The surface in question belongs to a bacterial mRNA interferase, an enzyme that cuts messenger RNA, and the binder set against it is a nanobody. The patch runs over several strands and the loops beside them, and its character is mixed. K26, R27 and K90 bring positive charge, while E71 and E89 bring negative charge. I12, P28, L69 and L92 offer greasy surface, S50, T51, S73 and N16 are small and polar, and A24 and G25 leave little side chain to hold. H70 lies next to E71 in a loop. A binder here has to match charges of both signs within a short distance and still find something nonpolar to rest against.

Everything said here about structure and binding is computed by prediction; none of it has been measured. Both chains are numbered straight along the sequences shown, so the nanobody numbers do not follow an antibody scheme.

Target, mRNA interferase: MINFPLRSEIWIVNWNPSRGSEQAGKRPALIIQNNIGNEKAATTIVAAISTPVKNYPMNVILEPPEGGLHERSMVKTSQILTISKERLEKRLGIISSEKMAEVNAAIKLSLDLT

Starting nanobody: QVQLQESGGGLVQAGGSLRLSCAASEHIPDILATGWFRQAPGKEREFVAAIQRYDGDTYYADSVKGRFTISRDNAKRTQYLQMSSLKPEDTAVYYCAATDDDSRPKSPEGVDYWGQGTQVTVSS

Here is the predicted structure of the unmutated complex.
């Protein structure tokens, strides 16, 4: 059984305790780090997920049941964070390759990459 | 200002069923769970049921497990409590609740939004 997160998985992340203006609470995030890093490092890299409130081109909408989500959500590629793998509580699921391609494009837009 | 409004309460015979509804006046972006509490006369407000926003996990008080079902219709911003096999002990004012608490929505102190309550009366 795989004991590390995989790129394209959605996990509930425990953001507590938070510091300053960091996110708080147990909220979903999308794993975006490559799987070599996901296996070997104590940390992973995620994009935050929340309910949709604004339509920015660097946000990717996920409709339930995509990634195991139970509510219409959006991946915020402007909120990329490195977190300890210890903050990962529960795997919800994995998003489609088509949706991950949208996320990849949105990451490039957010970070001004070609 | 967010407002929660319950409906569907009333008088029902023991063994009967009711469905409570709770509608939010607007979308609440930071809420992590919604649920129901109840308060019988002379008793403290107690947890009944909750549903988590993102993973859909549900939680029930032991006294209602197997008889009550919580659900949500996100398009209508409405949650429901389906109550079956009702007993006179279920008589109470039922309150809709919403919380951004990262632990569990089982504590009244952790609730950020309350409804005004709807009376459920179960006659023998």
């Amino acid at each position: 059984m795989i004991n590390f997160p995989l790129r394209s998985e959605i996990w509930i992340v425990n953001w507590n305790p938070s510091r300053g203006s960091e996110q708080a609470g147990k909220r979903p995030a999308l794993i975006i780090q490559n799987n070599i890093g996901n296996e070997k490092a104590a940390t992973t890299i995620v994009a935050a997920i929340s309910t949709p409130v604004k339509n920015y081109p660097m946000n990717v909408i996920l409709e339930p049941p995509e990634g195991g989500l139970h509510e219409r959500s959006m991946v915020k590629t402007s909120q990329i964070l490195t977190i300890s793998k210890e903050r990962l509580e529960k795997r919800l699921g994995i998003i489609s390759s088509e949706k991950m391609a949208e996320v990849n494009a949105a990451i490039k837009l957010s970070l001004d990459l070609t | 200002q967010v407002q929660l409004q319950e409906s569907g309460g009333g008088l029902v015979q023991a063994g009967g069923s009711l469905r409570l509804s709770c509608a939010a006046s607007e979308h609440i972006p930071d809420i992590l769970a919604t649920g129901w509490f109840r308060q019988a006369p002379g008793k403290e407000r107690e947890f009944v049921a909750a549903i988590q926003r993102y993973d859909g996990d549900t939680y029930y008080a032991d006294s209602v497990k197997g008889r009550f079902t919580i659900s949500r219709d996100n398009a209508k911003r409405t949650q429901y409590l389906q109550m079956s096999s009702l007993k006179p002990e279920d008589t109470a004012v039922y309150y809709c609740a919403a919380t951004d608490d990262d632990s569990r929505p089982k504590s009244p102190e952790g609730v950020d939004y309350w409804g005004q309550g709807t009376q459920v009366t179960v006659s023998s």

For this starting nanobody, the model finds no placement on the target that can be trusted. It is the current lead at the outset, and while that remains so, contacts cannot be used to explain results; only the general chemistry of each mutation can.

The first design carries two mutations, P29L in CDR1 and R53H in CDR2, and it comes out behind the starting nanobody in the prediction. P29L trades a rigid proline for a flexible, greasy leucine. R53H trades a long, fully charged arginine for a shorter histidine that is only weakly basic. With no reliable placement before or after, and both changes made at once, the loss cannot be assigned to either. The starting nanobody stays the lead.

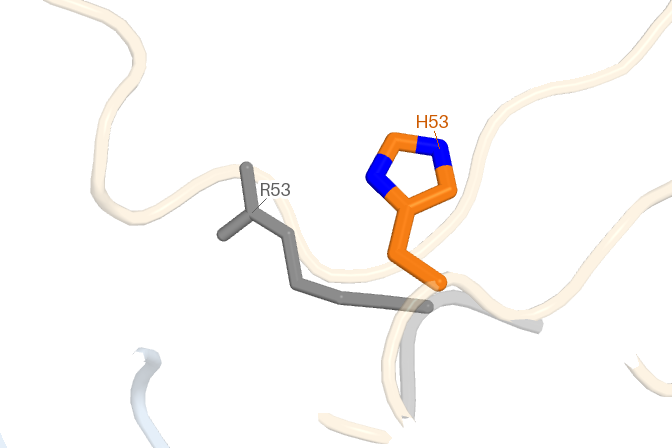
R53H, with the old side chain in gray and the new one in orange, the old binder being laid onto the new pose; target residues would be blue, but none is close enough to be drawn. Each close-up shows one of several predicted models, with close polar atoms joined by dashes; the text follows the consensus of the predictions, so the two can differ.

D30E, in CDR1, lengthens an acidic side chain by one carbon and keeps its charge. The design scores about level with the current lead, so the lead is unchanged. A plausible reading is that the negative charge counts for more here than the exact reach, though no trustworthy contact is available to test that.

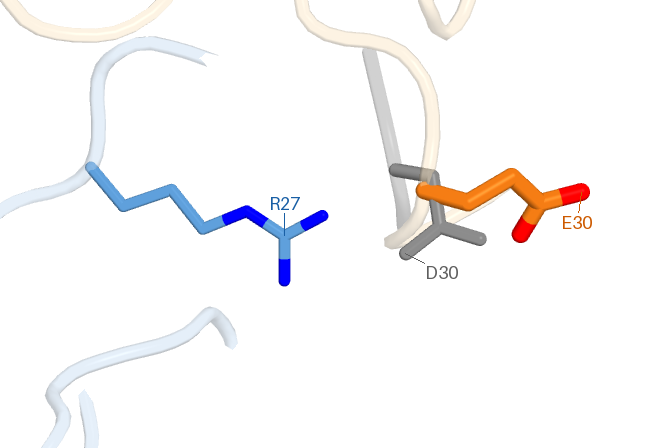
D30E in CDR1, with R27 of the target drawn.

R53W returns to position 53 in CDR2, this time alone, replacing arginine with a large, neutral aromatic. It is predicted to weaken binding, and the lead does not move. Tryptophan brings plenty of surface but cannot form a salt bridge, so the missing positive charge may be the cost. The contacts are too uncertain to confirm it.

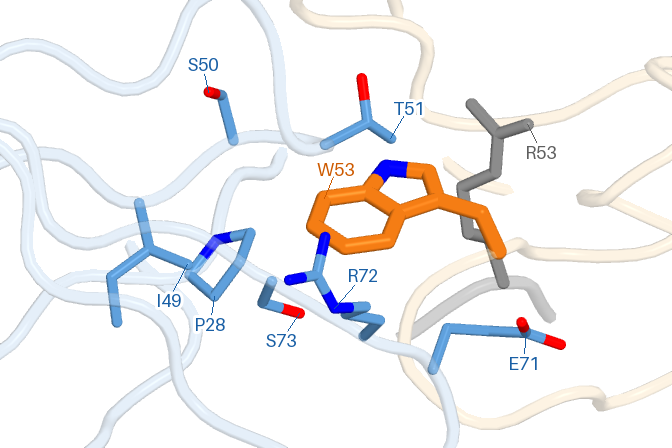
R53W in CDR2, with P28, T51, E71 and other nearby target residues drawn.

Y54F, one position along in CDR2, removes only the hydroxyl group of a tyrosine. The prediction places this design roughly even with the current lead, which is kept. Since the aromatic ring survives, the result would fit a position where the ring matters more than the hydroxyl, but that remains an inference without a dependable pose.

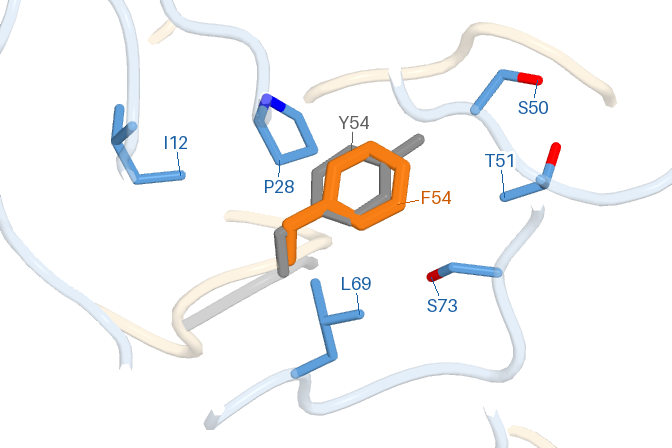
Y54F in CDR2, with I12, P28, S50, T51 and other nearby target residues drawn.

D55Y, also in CDR2, exchanges a small acid for a bulky, neutral aromatic. This design scores below the current lead, so D55 is retained. The mutation gives up a negative charge and adds bulk in one step. On a surface with exposed lysines, losing the charge is a reasonable suspect, although the model does not yet show which target residue, if any, D55 meets.

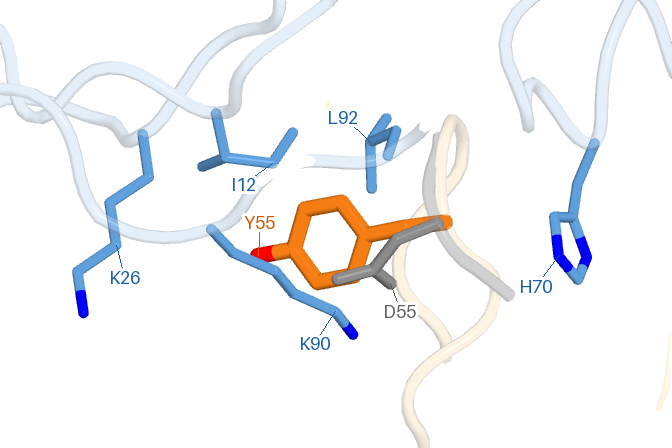
D55Y in CDR2, with I12, K26, H70, K90 and L92 of the target drawn.

D30G takes the CDR1 acid away altogether, leaving glycine with no side chain. It is expected to reduce affinity relative to the current lead, which again stays in place. Set beside D30E, which keeps the charge and changes little, this suggests that an acid at position 30 is useful. Whether it helps by touching the target or by some effect within the nanobody is not visible.

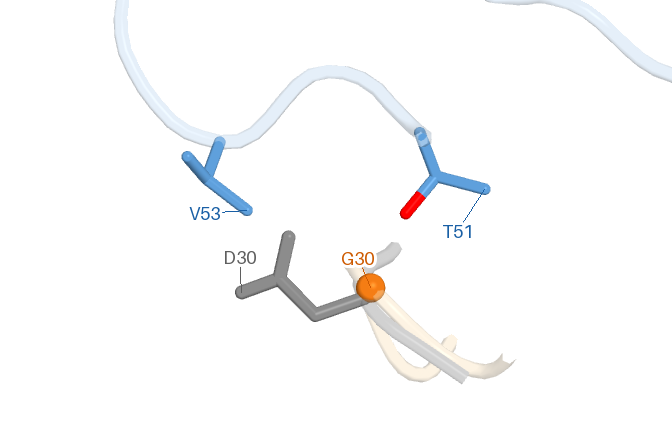
D30G in CDR1, the old binder laid onto the new pose, with T51 and V53 of the target drawn.

L32N, further along CDR1, replaces a greasy side chain with a polar one of similar size. The design falls behind the current lead in the prediction and is not carried forward. Asparagine is costlier than leucine to bury against nonpolar surroundings, which may explain the drop. No confident contact exists on either side of the change to show where L32 rests.

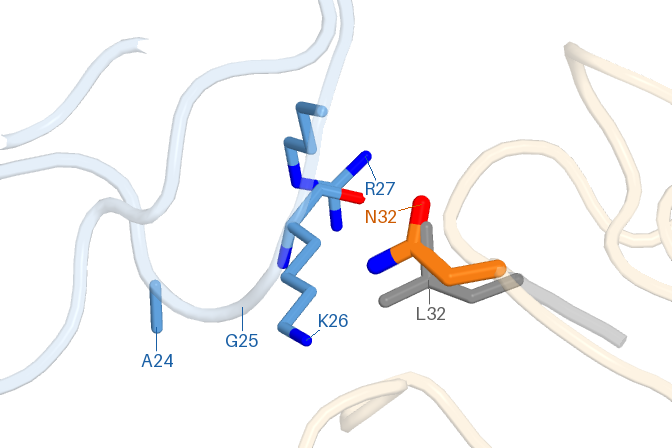
L32N in CDR1, with A24, G25, K26 and R27 of the target drawn.

G56M, in CDR2, puts a long, flexible, nonpolar side chain where glycine had none. The design comes out ahead in the prediction and becomes the current lead. M56 now lies against the target's H70, a contact for which glycine has no side chain to offer. The added nonpolar surface is a likely reason for the gain. The model also commits to a placement here, so contacts can now be compared.

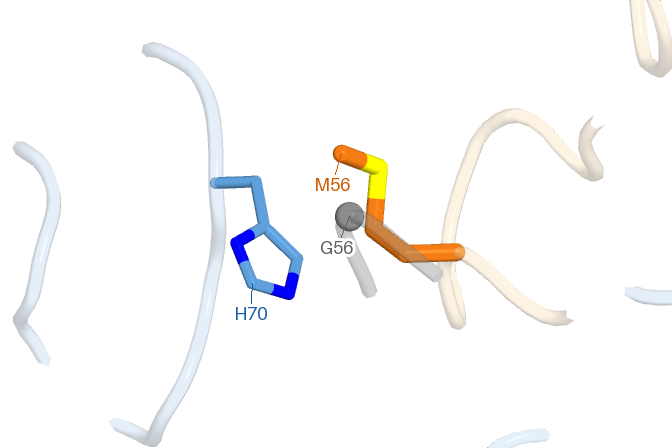
G56M in CDR2, with H70 of the target drawn.

H27D in CDR1 and Y54W in CDR2 come together in the next design, which scores far above the current lead and replaces it. Before the change, H27 only grazes T51 and E71, while Y54 rests on R27 and P28. Afterwards, D27 hydrogen-bonds to T51 and packs against it, but also brings its negative charge near that of E71. W54 covers P28, S50, T51, L69 and E71, a wider footprint that suits its larger aromatic surface. The two mutations arrive as a pair, so the large predicted gain belongs to the pair until one of them is tested apart from the other.

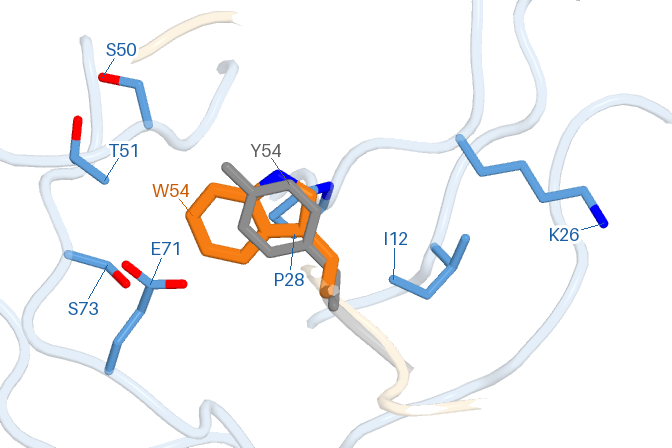
Y54W in CDR2, with P28, S50, T51, E71 and other nearby target residues drawn.

R53M and D57S, both in CDR2, make up the following design, and it is predicted to bind far more weakly than the current lead, which is kept. In that lead, the nanobody's R53 forms a salt bridge with E71, and its D57 forms one with K90. Methionine and serine are uncharged and can form neither, and the model loses its confident placement. Removing two opposite-charge pairings at once is a natural explanation, but the design cannot say how much each one is worth.

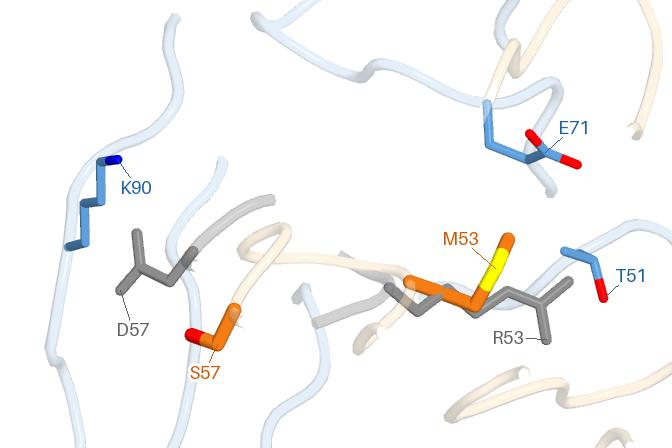
R53M and D57S in CDR2, with T51, E71 and K90 of the target drawn.

P29L returns in CDR1, now joined by R53T in CDR2. This design too lands far behind the current lead in the prediction, and the lead stands. P29 makes only slight contact with T51, whereas R53 holds its salt bridge to E71. Threonine is short and neutral, so that pairing cannot form, and once more no reliable placement remains. The lost charge probably contributes, but the leucine at position 29 cannot be cleared of blame.

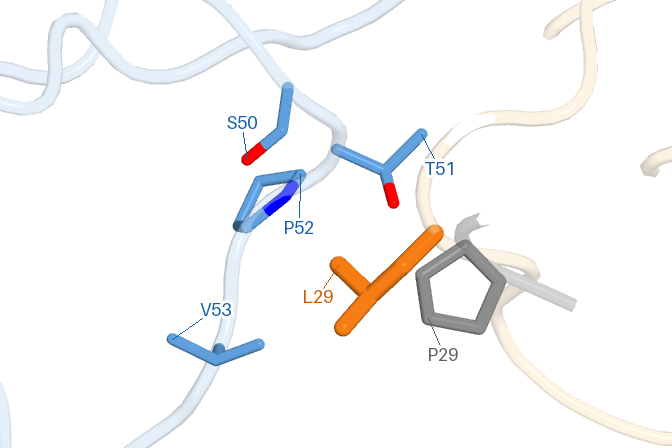
P29L in CDR1, with S50, T51, P52 and V53 of the target drawn.

D100S, in CDR3, swaps an acid for a small, neutral polar residue. It is expected to enhance affinity, and the design becomes the current lead. Yet neither D100 nor S100 keeps a steady contact with the target. The differences appear elsewhere: Q52 gains a hydrogen bond to the backbone of K26, W54 now also packs on R27, and D55 forms a salt bridge with K26, while the pairing of D57 with K90 disappears. Taking away one negative charge may let the nanobody settle slightly differently, but the contacts do not show how position 100 brings this about.

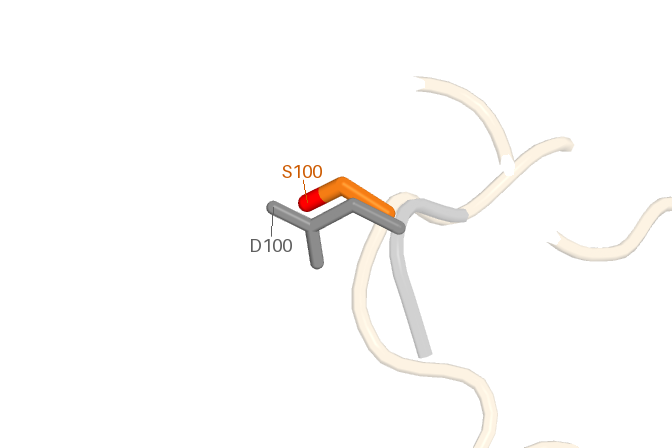
D100S in CDR3, with no target residue close enough to be drawn.

W54Y, in CDR2, puts tyrosine back at position 54 and changes nothing else. The design scores below the current lead, which therefore keeps its tryptophan. W54 packs on R27, P28, S50, T51 and E71; Y54 holds only R27 and P28, and the salt bridge between D55 and K26 is lost as well. The smaller ring probably covers too little of the surface. Because this mutation stands alone, it supports tryptophan over tyrosine here, at least in this version of the nanobody.

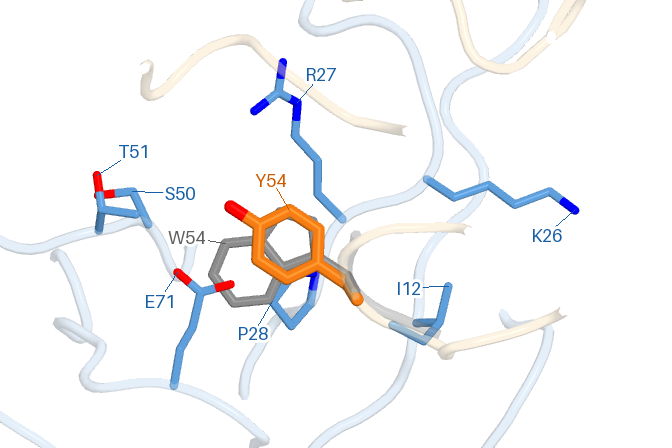
W54Y in CDR2, with R27, P28, S50, T51, E71 and other nearby target residues drawn.

R53K, in CDR2, keeps the positive charge but changes the group that carries it. It is predicted to weaken binding, and R53 remains in the lead. The salt bridge to E71 survives, so charge alone does not account for the result. What goes missing lies around it: D27 no longer hydrogen-bonds to T51 or sits near E71, and W54 no longer packs on E71. Arginine's broader charged group may suit this crowded spot better than lysine's.

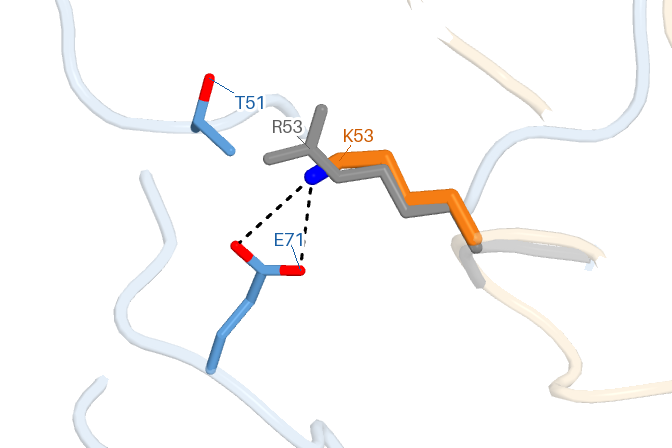
R53K in CDR2, with T51 and E71 of the target drawn.

W54L in CDR2 and S103Y in CDR3 are combined in the next design, which comes out far behind the current lead in the prediction and is set aside. W54 starts with its broad contact across R27, P28, S50, T51 and E71, while S103 merely brushes N16. With leucine and tyrosine in place, no trustworthy pose is left. Leucine is greasy but smaller and not aromatic, so it may fail to replace the tryptophan; the part played by Y103 stays open.

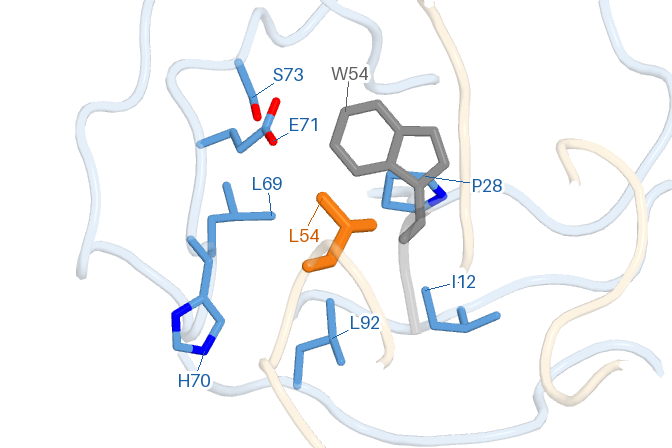
W54L in CDR2, with P28, L69, H70, E71 and other nearby target residues drawn.

D55V, in CDR2, replaces the acid with a compact, greasy residue. This design is expected to have lower affinity than the current lead, so D55 stays. D55 packs on I12, pairs with K26 and hydrogen-bonds to K90 through its own backbone, although E89 brings a like charge close by. V55 keeps only the packing on I12, and the hydrogen bond from Q52 to the backbone of K26 goes too. Losing the negative charge beside K26 is the simplest explanation, and it agrees with the earlier setback for D55Y.

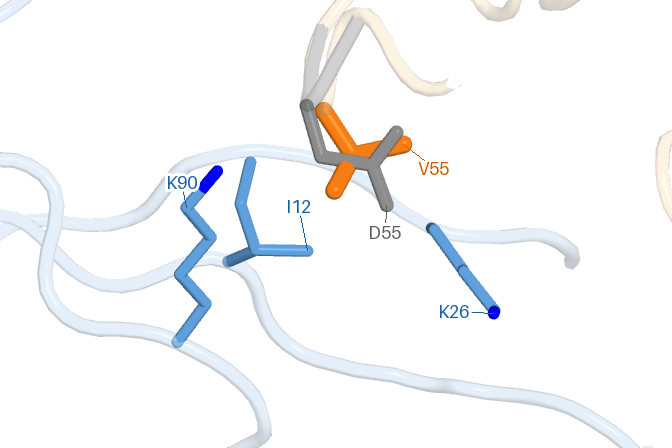
D55V in CDR2, with I12, K26 and K90 of the target drawn.

R53H, in CDR2, now appears without any companion mutation. Its design scores far below the current lead, and arginine is retained. The salt bridge from R53 to E71 shrinks to a passing touch from H53. D27 loses its hydrogen bond to T51 and its closeness to E71, and W54 no longer packs on R27. A new salt bridge between D30 and the target's R27 does not make up for this in the prediction. Histidine is shorter and only weakly basic, which probably makes it a poor partner for E71.

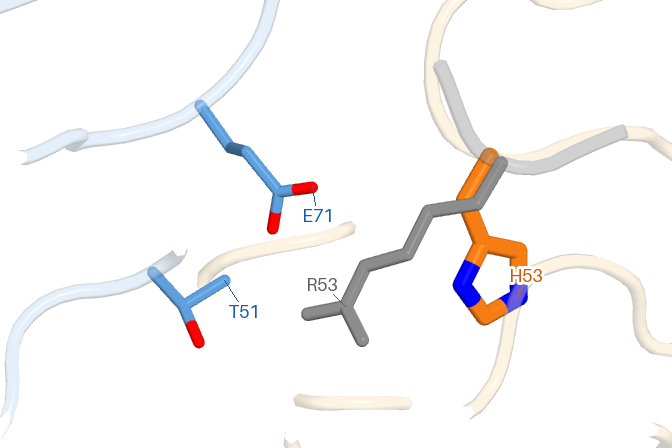
R53H in CDR2, with T51 and E71 of the target drawn.

D102N, in CDR3, keeps nearly the same shape but removes the negative charge. The design comes out behind the current lead in the prediction, and D102 is kept. D102 hydrogen-bonds to N16 and to the backbone of K26 and packs on G25. N102 keeps the bond to the K26 backbone and packs on K26, but loses N16 and G25. Elsewhere, D57 regains its salt bridge with K90 and D55 packs on K90, while D55 gives up its pairing with K26, Q52 its hydrogen bond there, and W54 its packing on R27. An acid seems to suit this stretch near K26 better than its neutral twin.

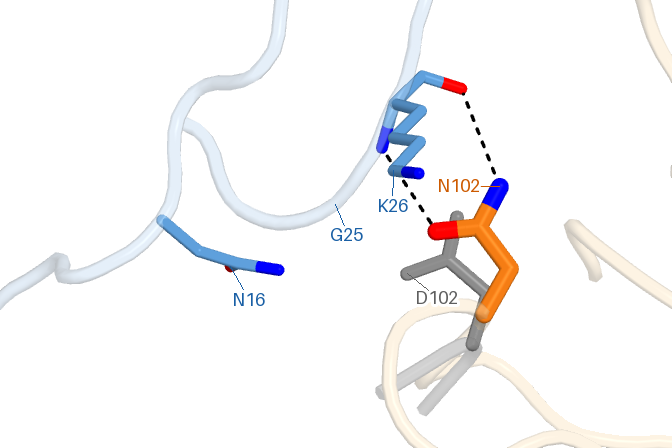
D102N in CDR3, with N16, G25 and K26 of the target drawn.

The best design overall is therefore the one that gained D100S, carrying H27D, Y54W, G56M and D100S together. It is predicted to bind far better than the starting nanobody, with a confidently modelled interface.

Final nanobody: QVQLQESGGGLVQAGGSLRLSCAASEDIPDILATGWFRQAPGKEREFVAAIQRWDMDTYYADSVKGRFTISRDNAKRTQYLQMSSLKPEDTAVYYCAATSDDSRPKSPEGVDYWGQGTQVTVSS

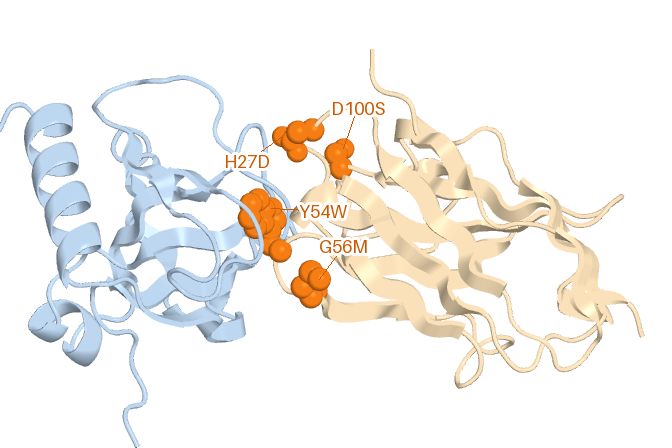
The whole final complex, with the target in pale blue, the nanobody in pale orange and the side chains that differ from the start as orange spheres.

What the predictions favor against this target is a CDR2 that alternates charge with nonpolar surface. Position 53 wants arginine, facing E71: lysine keeps the salt bridge and still falls behind, histidine and tryptophan do worse than arginine on their own, and methionine and threonine fail in company with other mutations. Position 54 wants a broad aromatic over R27, P28, S50, T51 and E71. Tryptophan beats tyrosine when tested alone in the later lead, while the failure of leucine is clouded by its partner S103Y. Position 55 wants an acid for K26, since both tyrosine and valine there lose ground, even with E89 close by. At position 56, methionine against H70 is favored over glycine, the only alternative tried.

Around that core, D102 in CDR3 is favored over asparagine near N16, G25 and K26. L32 packs on G25 and R27 in the final model, which fits the poorer showing of asparagine there. Q52 and the framework residue N74 add hydrogen bonds to the backbones of K26 and H70, though neither was varied. An acid at position 30 is also favored, for reasons the final contacts do not reveal.

Some lessons stay provisional. D27 bonds to T51 but sits near the like charge of E71, and its mutation was never separated from Y54W. D57 can pair with K90, yet the best design does without that contact. P29L and S103Y appear only alongside other mutations, so their own effects are unknown. D100S helps in the prediction without touching the target. The plainest things to avoid are losing the positive charge opposite E71, neutralizing the acids near K26, and shrinking the aromatic surface at position 54.